The starting design is an 82-residue minibinder that rests its third and fourth helices, and the loop between them, against an Rrf2 family protein from Micromonosporaceae.

Target: MIRQVGPIPVRTDYAVRALATLAAHAPASVKAQLLAETHHIPLSYLYDVLSDLRRSELVHSQRGTDGGFTLTRAPSEITLGDVVRALDGAPGSGPPLRQRNESPDGLALRLQELWTAADTATMRVWDGVTLADLTGDRG

Starting design: QTFKELFKKRMAEEEDEEFKEELKKAYKALEKWEKEKGLKDIKSLKAFHDFMEYYFMNMAKSEKPDKRFIKMFKELEKKFEQ

The predicted pose of the binder on its target:
């Protein structure tokens, strides 16, 4: 009856953990090394995640010895959907079909439509949850 | 075996020219960082992590490291955790 839901992507898990710590320290910046140590994330993988968050303007980075990362806006203004989109993937989204799917009965088109509808529904759930909700800071 | 020797070995083994160029950029950043820090080699997890911060913070905001580079750094990080 219930369709199997794939595991939460590791990148999403790590991103949310890092963002929660940034929220807790705001407005002070936090170095990636501290985030990695706190959450037991390999630092190289964390930089991969942080680069996506930075490109999507969810975090700001500061250079230099006193540098680090900060949120670009309040935790109540960042949704889990924002995070998922920044990481190039919604839960349940596969790589897009790049080849033409020329099915005589339109099956490929119908499958794509269903896939899109499922993704949209998933993103609605994610867009209803803020970083503040996840950290218990419901102010 | 020094960290730079490991890095050079990985660069020599790489066949993809686009990724090899990214590795060369990272190696130049390593040399610059070592000169600025007065270091001859990376010998600790902390030093390795400090270099990664330097490298990442000098990338443009629109840039993202190649996933193979991330994998390589993950492997090298393990060598300091023993």
């Amino acid at each position: 009856m219930i369709r199997q839901v794939g595991p939460i992507p590791v990148r999403t898990d790590y991103a949310v953990r890092a963002l929660a710590t940034l929220a807790a320290h705001a407005p002070a910046s936090v170095k990636a090394q501290l985030l990695a140590e706190t959450h037991h994330i390999p630092l190289s993988y964390l930089y991969d995640v942080l680069s996506d968050l930075r490109r999507s303007e969810l975090v700001h980075s500061q250079r230099g010895t006193d540098g680090g990362f900060t949120l670009t806006r309040a935790p109540s203004e960042i949704t889990l959907g924002d995070v998922v989109r920044a990481l190039d993937g919604a839960p349940g989204s596969g790589p897009p079909l790049r080849q033409r799917n020329e099915s005589p009965d339109g099956l490929a088109l119908r499958l794509q439509e269903l896939w899109t509808a499922a993704d949209t529904a998933t993103m609605r759930v994610w867009d209803g949850v803020t970083l503040a909700d996840l950290t218990g800071d419901r102010g | 075996q020094t960290f730079k020797e490991l890095f050079k070995k990985r660069m020599a083994e790489e066949e993809d020219e686009e990724f090899k160029e990214e590795l060369k950029k990272a190696y130049k950043a390593l040399e610059k960082w070592e000169k600025e820090k007065g270091l001859k080699d990376i010998k600790s997890l902390k030093a390795f992590h400090d270099f990664m911060e330097y490298y990442f913070m000098n990338m443009a905001k629109s840039e993202k490291p190649d996933k193979r580079f991330i994998k390589m750094f993950k492997e090298l990080e393990k060598k300091f955790e023993q």

All structures here are predicted, and every verdict on binding is computed from their interfaces, not measured.

Binder H49, M52 and F56 cover a patch around target L43 and Y47, while the fourth helix faces target D48 and D52. Below, target residues are labelled as such; all others are the binder's. Each step mutates the reference, the best design so far.

Step 1. Would K8L+M57N+P65I+D66E be predicted to bind more weakly than the starting design, or more strongly? M57 lies against target S61 and F69 and hydrogen-bonds to the target R63 backbone. P65 grazes target D48 and S51; K8 and D66 have no steady contact.

Result: More strongly, most likely, and this becomes the reference. The pose shifts, and E66 pairs with target R54, perhaps through its longer reach. N57 only brushes the target, while L8 and I65 make no steady contact. K46 gains a hydrogen bond to target Q33, and E63 and K67 form salt bridges with target R55 and D52, respectively. E53 loses its bridge to target K31, and F56 some packing. No single mutation can take the credit.

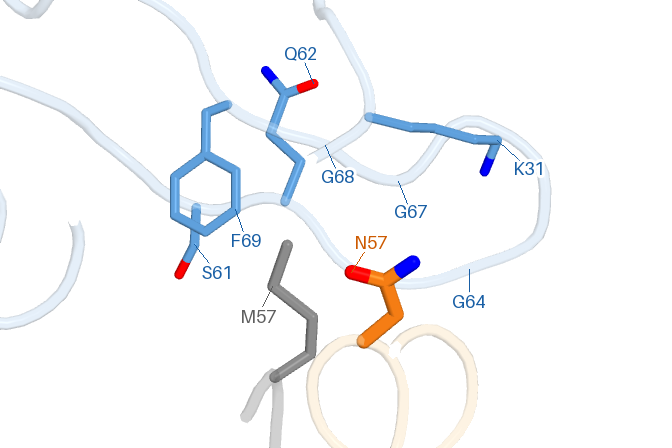
M57N near target K31, Q62 and F69, with the old side chain gray, the new one orange and target residues blue. Dashes in these pictures mark polar contacts in a single prediction; the text follows the consensus of the predictions, so the two can differ.

Step 2. Consider D41E+K61L, both in loops. D41 has no steady contact, and K61 grazes target R63. Does this raise, lower or preserve predicted binding?

Result: It lowers it, and no reliable pose emerges. The sparse original contacts do not explain why.

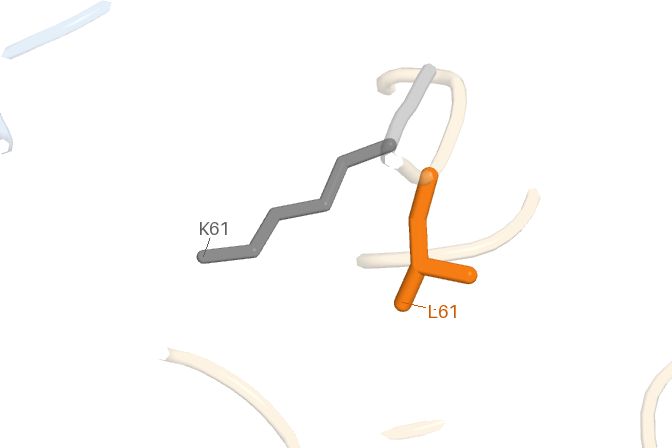
K61L, with no target residue near enough to draw.

Step 3. Does A60L+E63K bring stronger predicted binding? A60, in the loop, brushes target R63; E63, on the fourth helix, forms a salt bridge with target R55.

Result: No, predicted binding weakens sharply, with no dependable pose. A lysine facing arginine plausibly turns attraction into repulsion, though leucine may contribute.

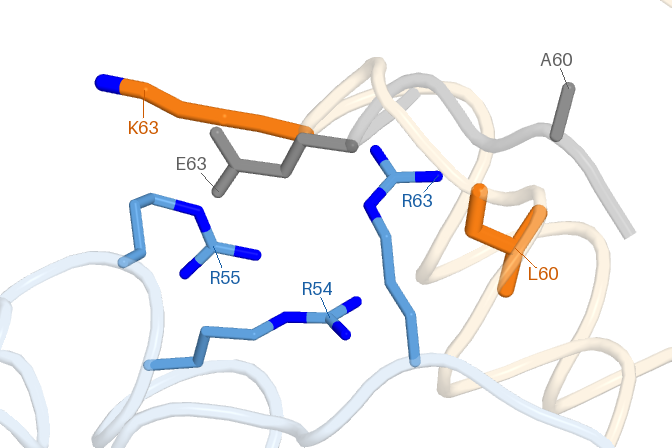
A60L and E63K near target R54, R55 and R63.

Step 4. Would F56Y+N57K be expected to bind more weakly or more strongly? On the third helix, F56 rests on target Y47, and N57 skims target K31 and the stretch around target R63.

Result: Much more weakly, most likely, and placement is uncertain. Lysine may be unwelcome among these positive residues, or the added hydroxyl may fit poorly.

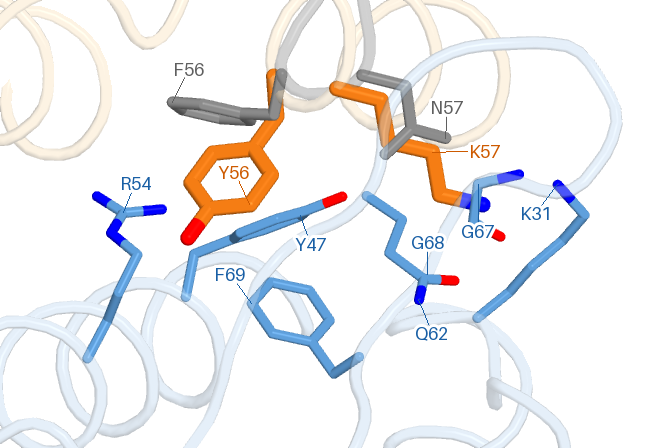
F56Y and N57K near target K31, Y47 and F69, overlaid on the reference pose.

Step 5. Consider E53R+E77L. E53 lies against target K31 and hydrogen-bonds to target Q33; E77, on the fourth helix, hydrogen-bonds to target S44. What happens to predicted binding?

Result: It drops steeply, leaving no trustworthy pose. Both new side chains are unable to accept hydrogen bonds as glutamate does, a likely cost.

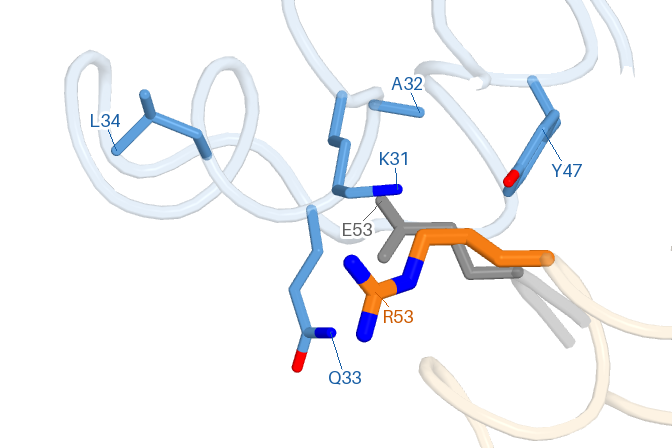
E53R near target K31 and Q33, overlaid on the reference pose.

Step 6. Does D50I+M52K strengthen predicted binding? D50 hydrogen-bonds to target Q33, and M52 nestles against target L43, S44 and Y47.

Result: No, the prediction is far weaker, and the binder finds no clear position. The pair probably removes a hydrogen bond while pushing charge into an oily patch.

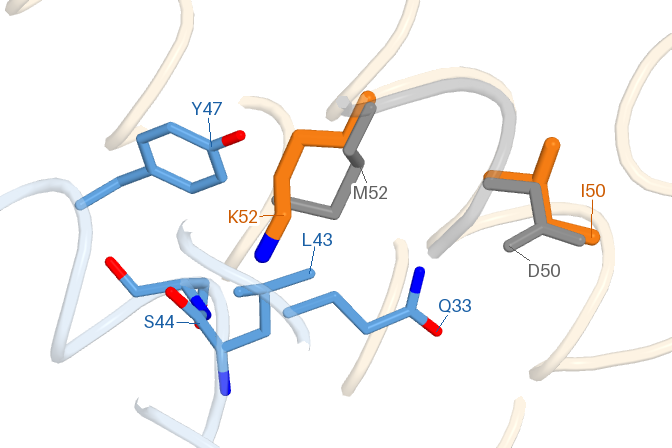
D50I and M52K near target Q33, L43 and Y47, overlaid on the reference pose.

Step 7. Would E53F+N58E be predicted to bind more weakly or more strongly? E53 meets target K31 and Q33, while N58 just reaches target G64.

Result: Far more weakly, with the pose unresolved. A bulky nonpolar ring may suit those polar neighbours poorly, though N58E could share the blame.

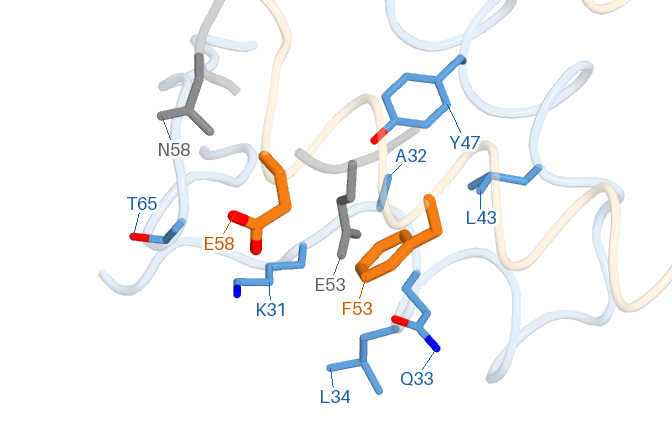
E53F and N58E near target K31, Q33 and T65.

Step 8. Consider H49V+E53Q+K61S+K67R. H49 leans on target L43, E53 bonds to target Q33, K61 grazes target R63, and K67 bridges to target D48 and D52. Does predicted binding rise, fall or hold?

Result: It falls a long way, without a credible pose. E53Q and K67R are chemically mild, but four simultaneous mutations obscure the cause.

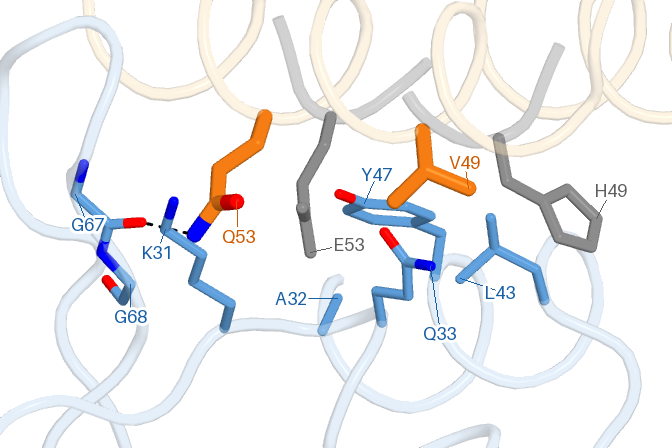
H49V and E53Q near target K31, Q33 and L43.

Step 9. Does K67H+E77H bring stronger predicted binding? K67 pairs with target D48 and D52, and E77 bonds to target S44.

Result: No, predicted binding weakens greatly, and placement is unreliable. Histidine, shorter and mostly neutral, probably cannot replace lysine beside two acids, and may also miss the serine.

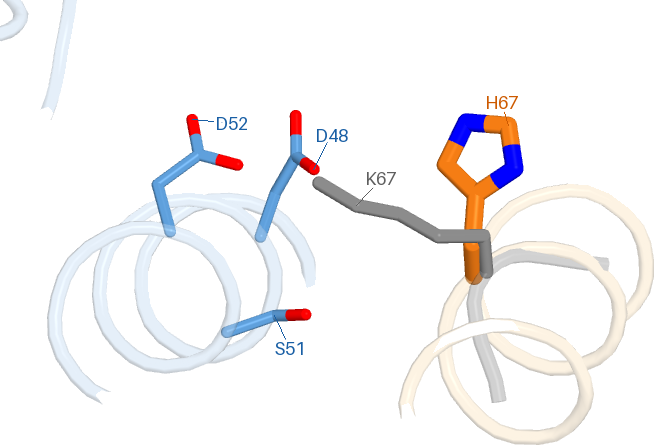
K67H near target D48, S51 and D52, overlaid on the reference pose.

Step 10. Would A60G+E77P be expected to bind more weakly or more strongly? A60 hardly reaches target R63, while E77 holds target S44.

Result: Much more weakly, most likely, with no settled pose. Proline gives up the side-chain hydrogen bond and may distort the helix; glycine may loosen the loop.

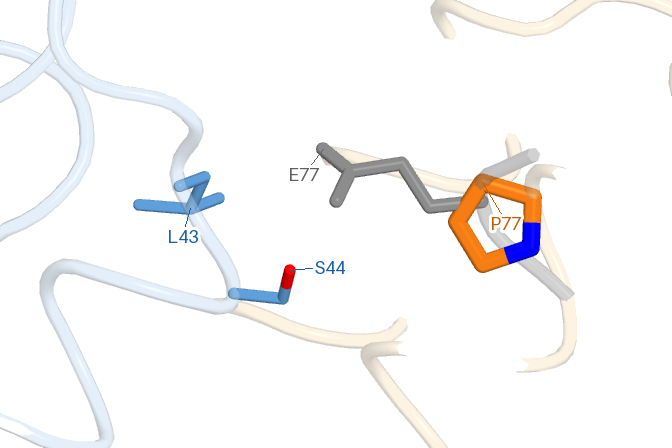
E77P near target L43 and S44, overlaid on the reference pose.

Step 11. Consider N57G+E77R. N57 lightly touches the region around target G64, and E77 bonds to target S44. Does this raise, lower or preserve predicted binding?

Result: It lowers it greatly, and the pose is doubtful. Arginine may be a poor partner for the serine, and glycine can destabilize a helix.

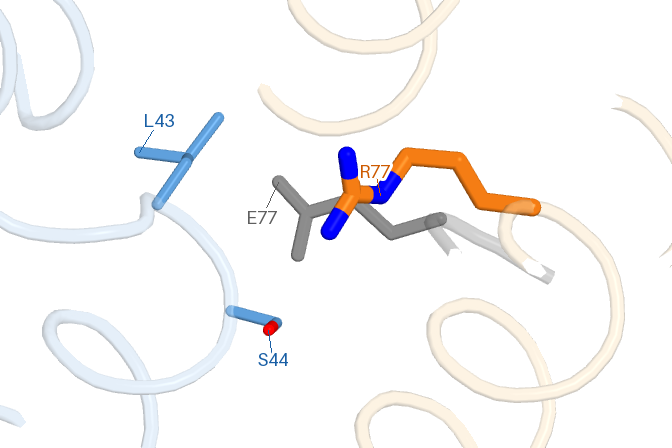
E77R near target L43 and S44, overlaid on the reference pose.

Step 12. Does E66R+E77L strengthen predicted binding? E66 forms a salt bridge with target R54, and E77 bonds to target S44.

Result: No, the prediction is far weaker, with no convincing pose. R66 would face a like charge. Every variant replacing E77 has fared badly, suggesting that it matters, although it was never mutated alone.

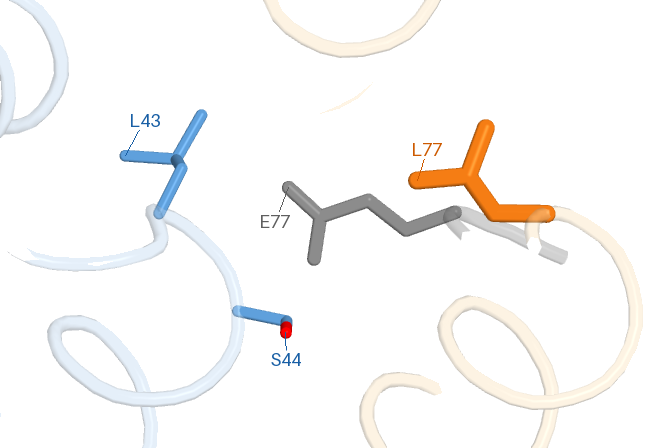
E77L near target L43 and S44, overlaid on the reference pose.

Step 13. Would A60D+E63D be predicted to bind more weakly or more strongly? A60 brushes target R63, and E63 pairs with target R55.

Result: More strongly, most likely, and this is the new reference. D60 forms a salt bridge with target R63, and D63 with target R54. New hydrogen bonds link N58 to the target R63 backbone, E66 to target S51, and K67 to the target D48 backbone. Added negative charge plausibly suits this arginine-rich surface, where step 3 took it away.

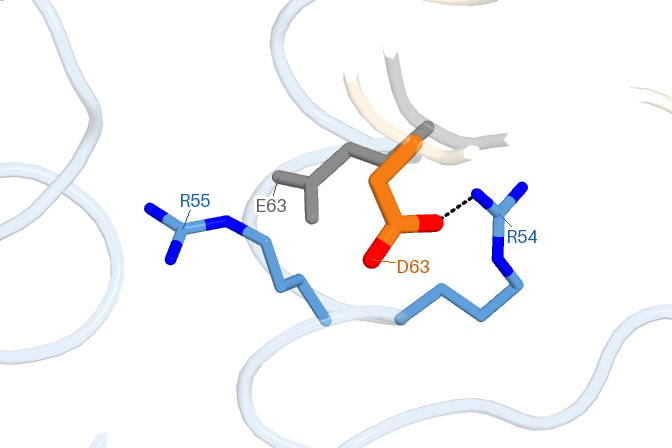
E63D near target R54 and R55.

Step 14. Consider S44N+H49L, both on the third helix. Binder S44 has no steady contact, and H49 lies against target Q33 and L43. What happens to predicted binding?

Result: It rises greatly, and both mutations carry forward. L49 rests on target L43, while N44 makes no steady contact. E77 now also touches target P42, though E53 leaves target K31 and K67 loses its backbone bond. Leucine against leucine is a plausible nonpolar gain, but its effect is not isolated.

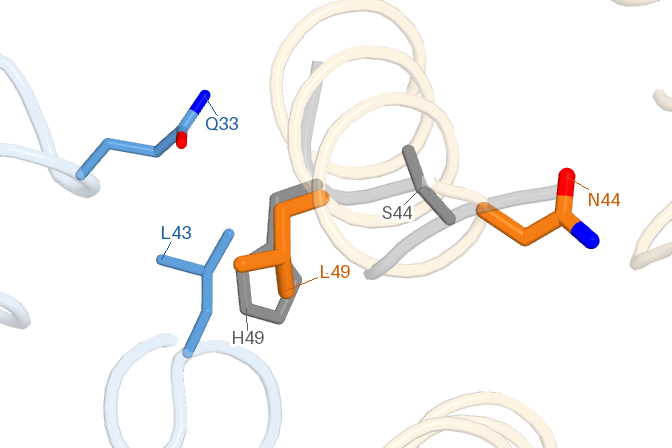
S44N and H49L, with target Q33 and L43.

Step 15. Does F56M+D60G bring stronger predicted binding? F56 sits on target Y47, and D60 pairs with target R63.

Result: No, predicted binding weakens. M56 still meets target Y47, but G60 only grazes target R63, and N58 loses its bond there. The missing salt bridge is a likely cause, perhaps along with the lost aromatic ring.

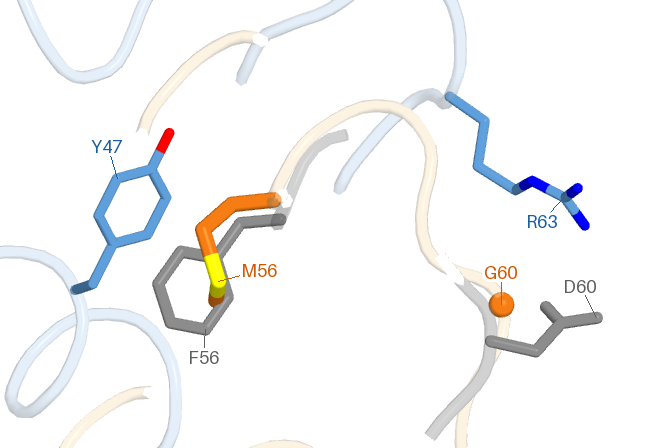
F56M and D60G near target Y47 and R63.

Step 16. Would M59V+K61L be expected to bind more weakly or more strongly? In the loop, M59 skims target R63, and K61 has no steady contact.

Result: Far more weakly, most likely. V59 makes a backbone hydrogen bond with target R63, which L61 brushes, but N58 loses its own. K74 leaves target Y45 and approaches the like-charged target R11. These shifts hardly explain so large a drop, though K61L also featured in the setback at step 2.

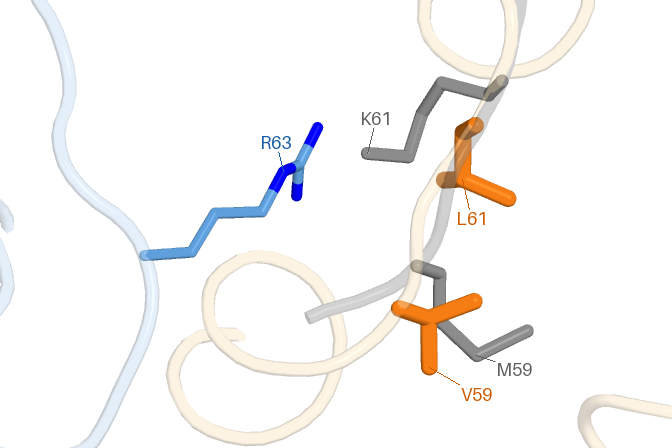
M59V and K61L near target R63.

Step 17. Consider L49F+F56Q. L49 rests on target L43, and F56 on target Y47. Does predicted binding rise, fall or hold?

Result: It falls steeply, with no reliable pose. Phenylalanine may crowd position 49, while polar glutamine probably covers the tyrosine poorly.

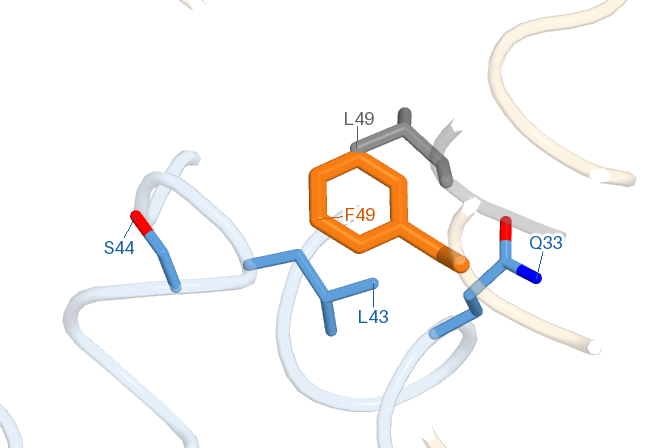
L49F near target Q33, L43 and S44, overlaid on the reference pose.

The best design comes from step 14 and carries K8L+S44N+H49L+M57N+A60D+E63D+P65I+D66E. Its interface is confidently modelled, and its predicted binding is far stronger than the starting design's.

Final design: QTFKELFLKRMAEEEDEEFKEELKKAYKALEKWEKEKGLKDIKNLKAFLDFMEYYFNNMDKSDKIEKRFIKMFKELEKKFEQ

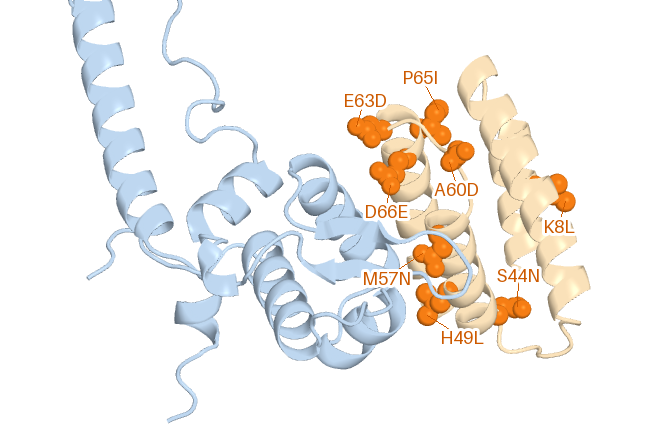
The final complex, with the target pale blue, the binder pale orange and side chains that differ from the start as orange spheres.

The predictions favor a nonpolar centre, with L49, M52 and F56 covering target L43 and Y47. Around it they favor hydrogen-bonding side chains: K46, D50 and E53 at target Q33, and E77 at target S44. Acids at 60, 63 and 66 suit target R63, R55 and R54, while K67 and K74 pair with target D52 and D48, respectively.

They disfavor positive charge facing the target's arginines, charged or polar replacements at 52 and 56, leucine at 61, and loss of E53 or E77. Because mutations always came in groups, each preference remains an inference.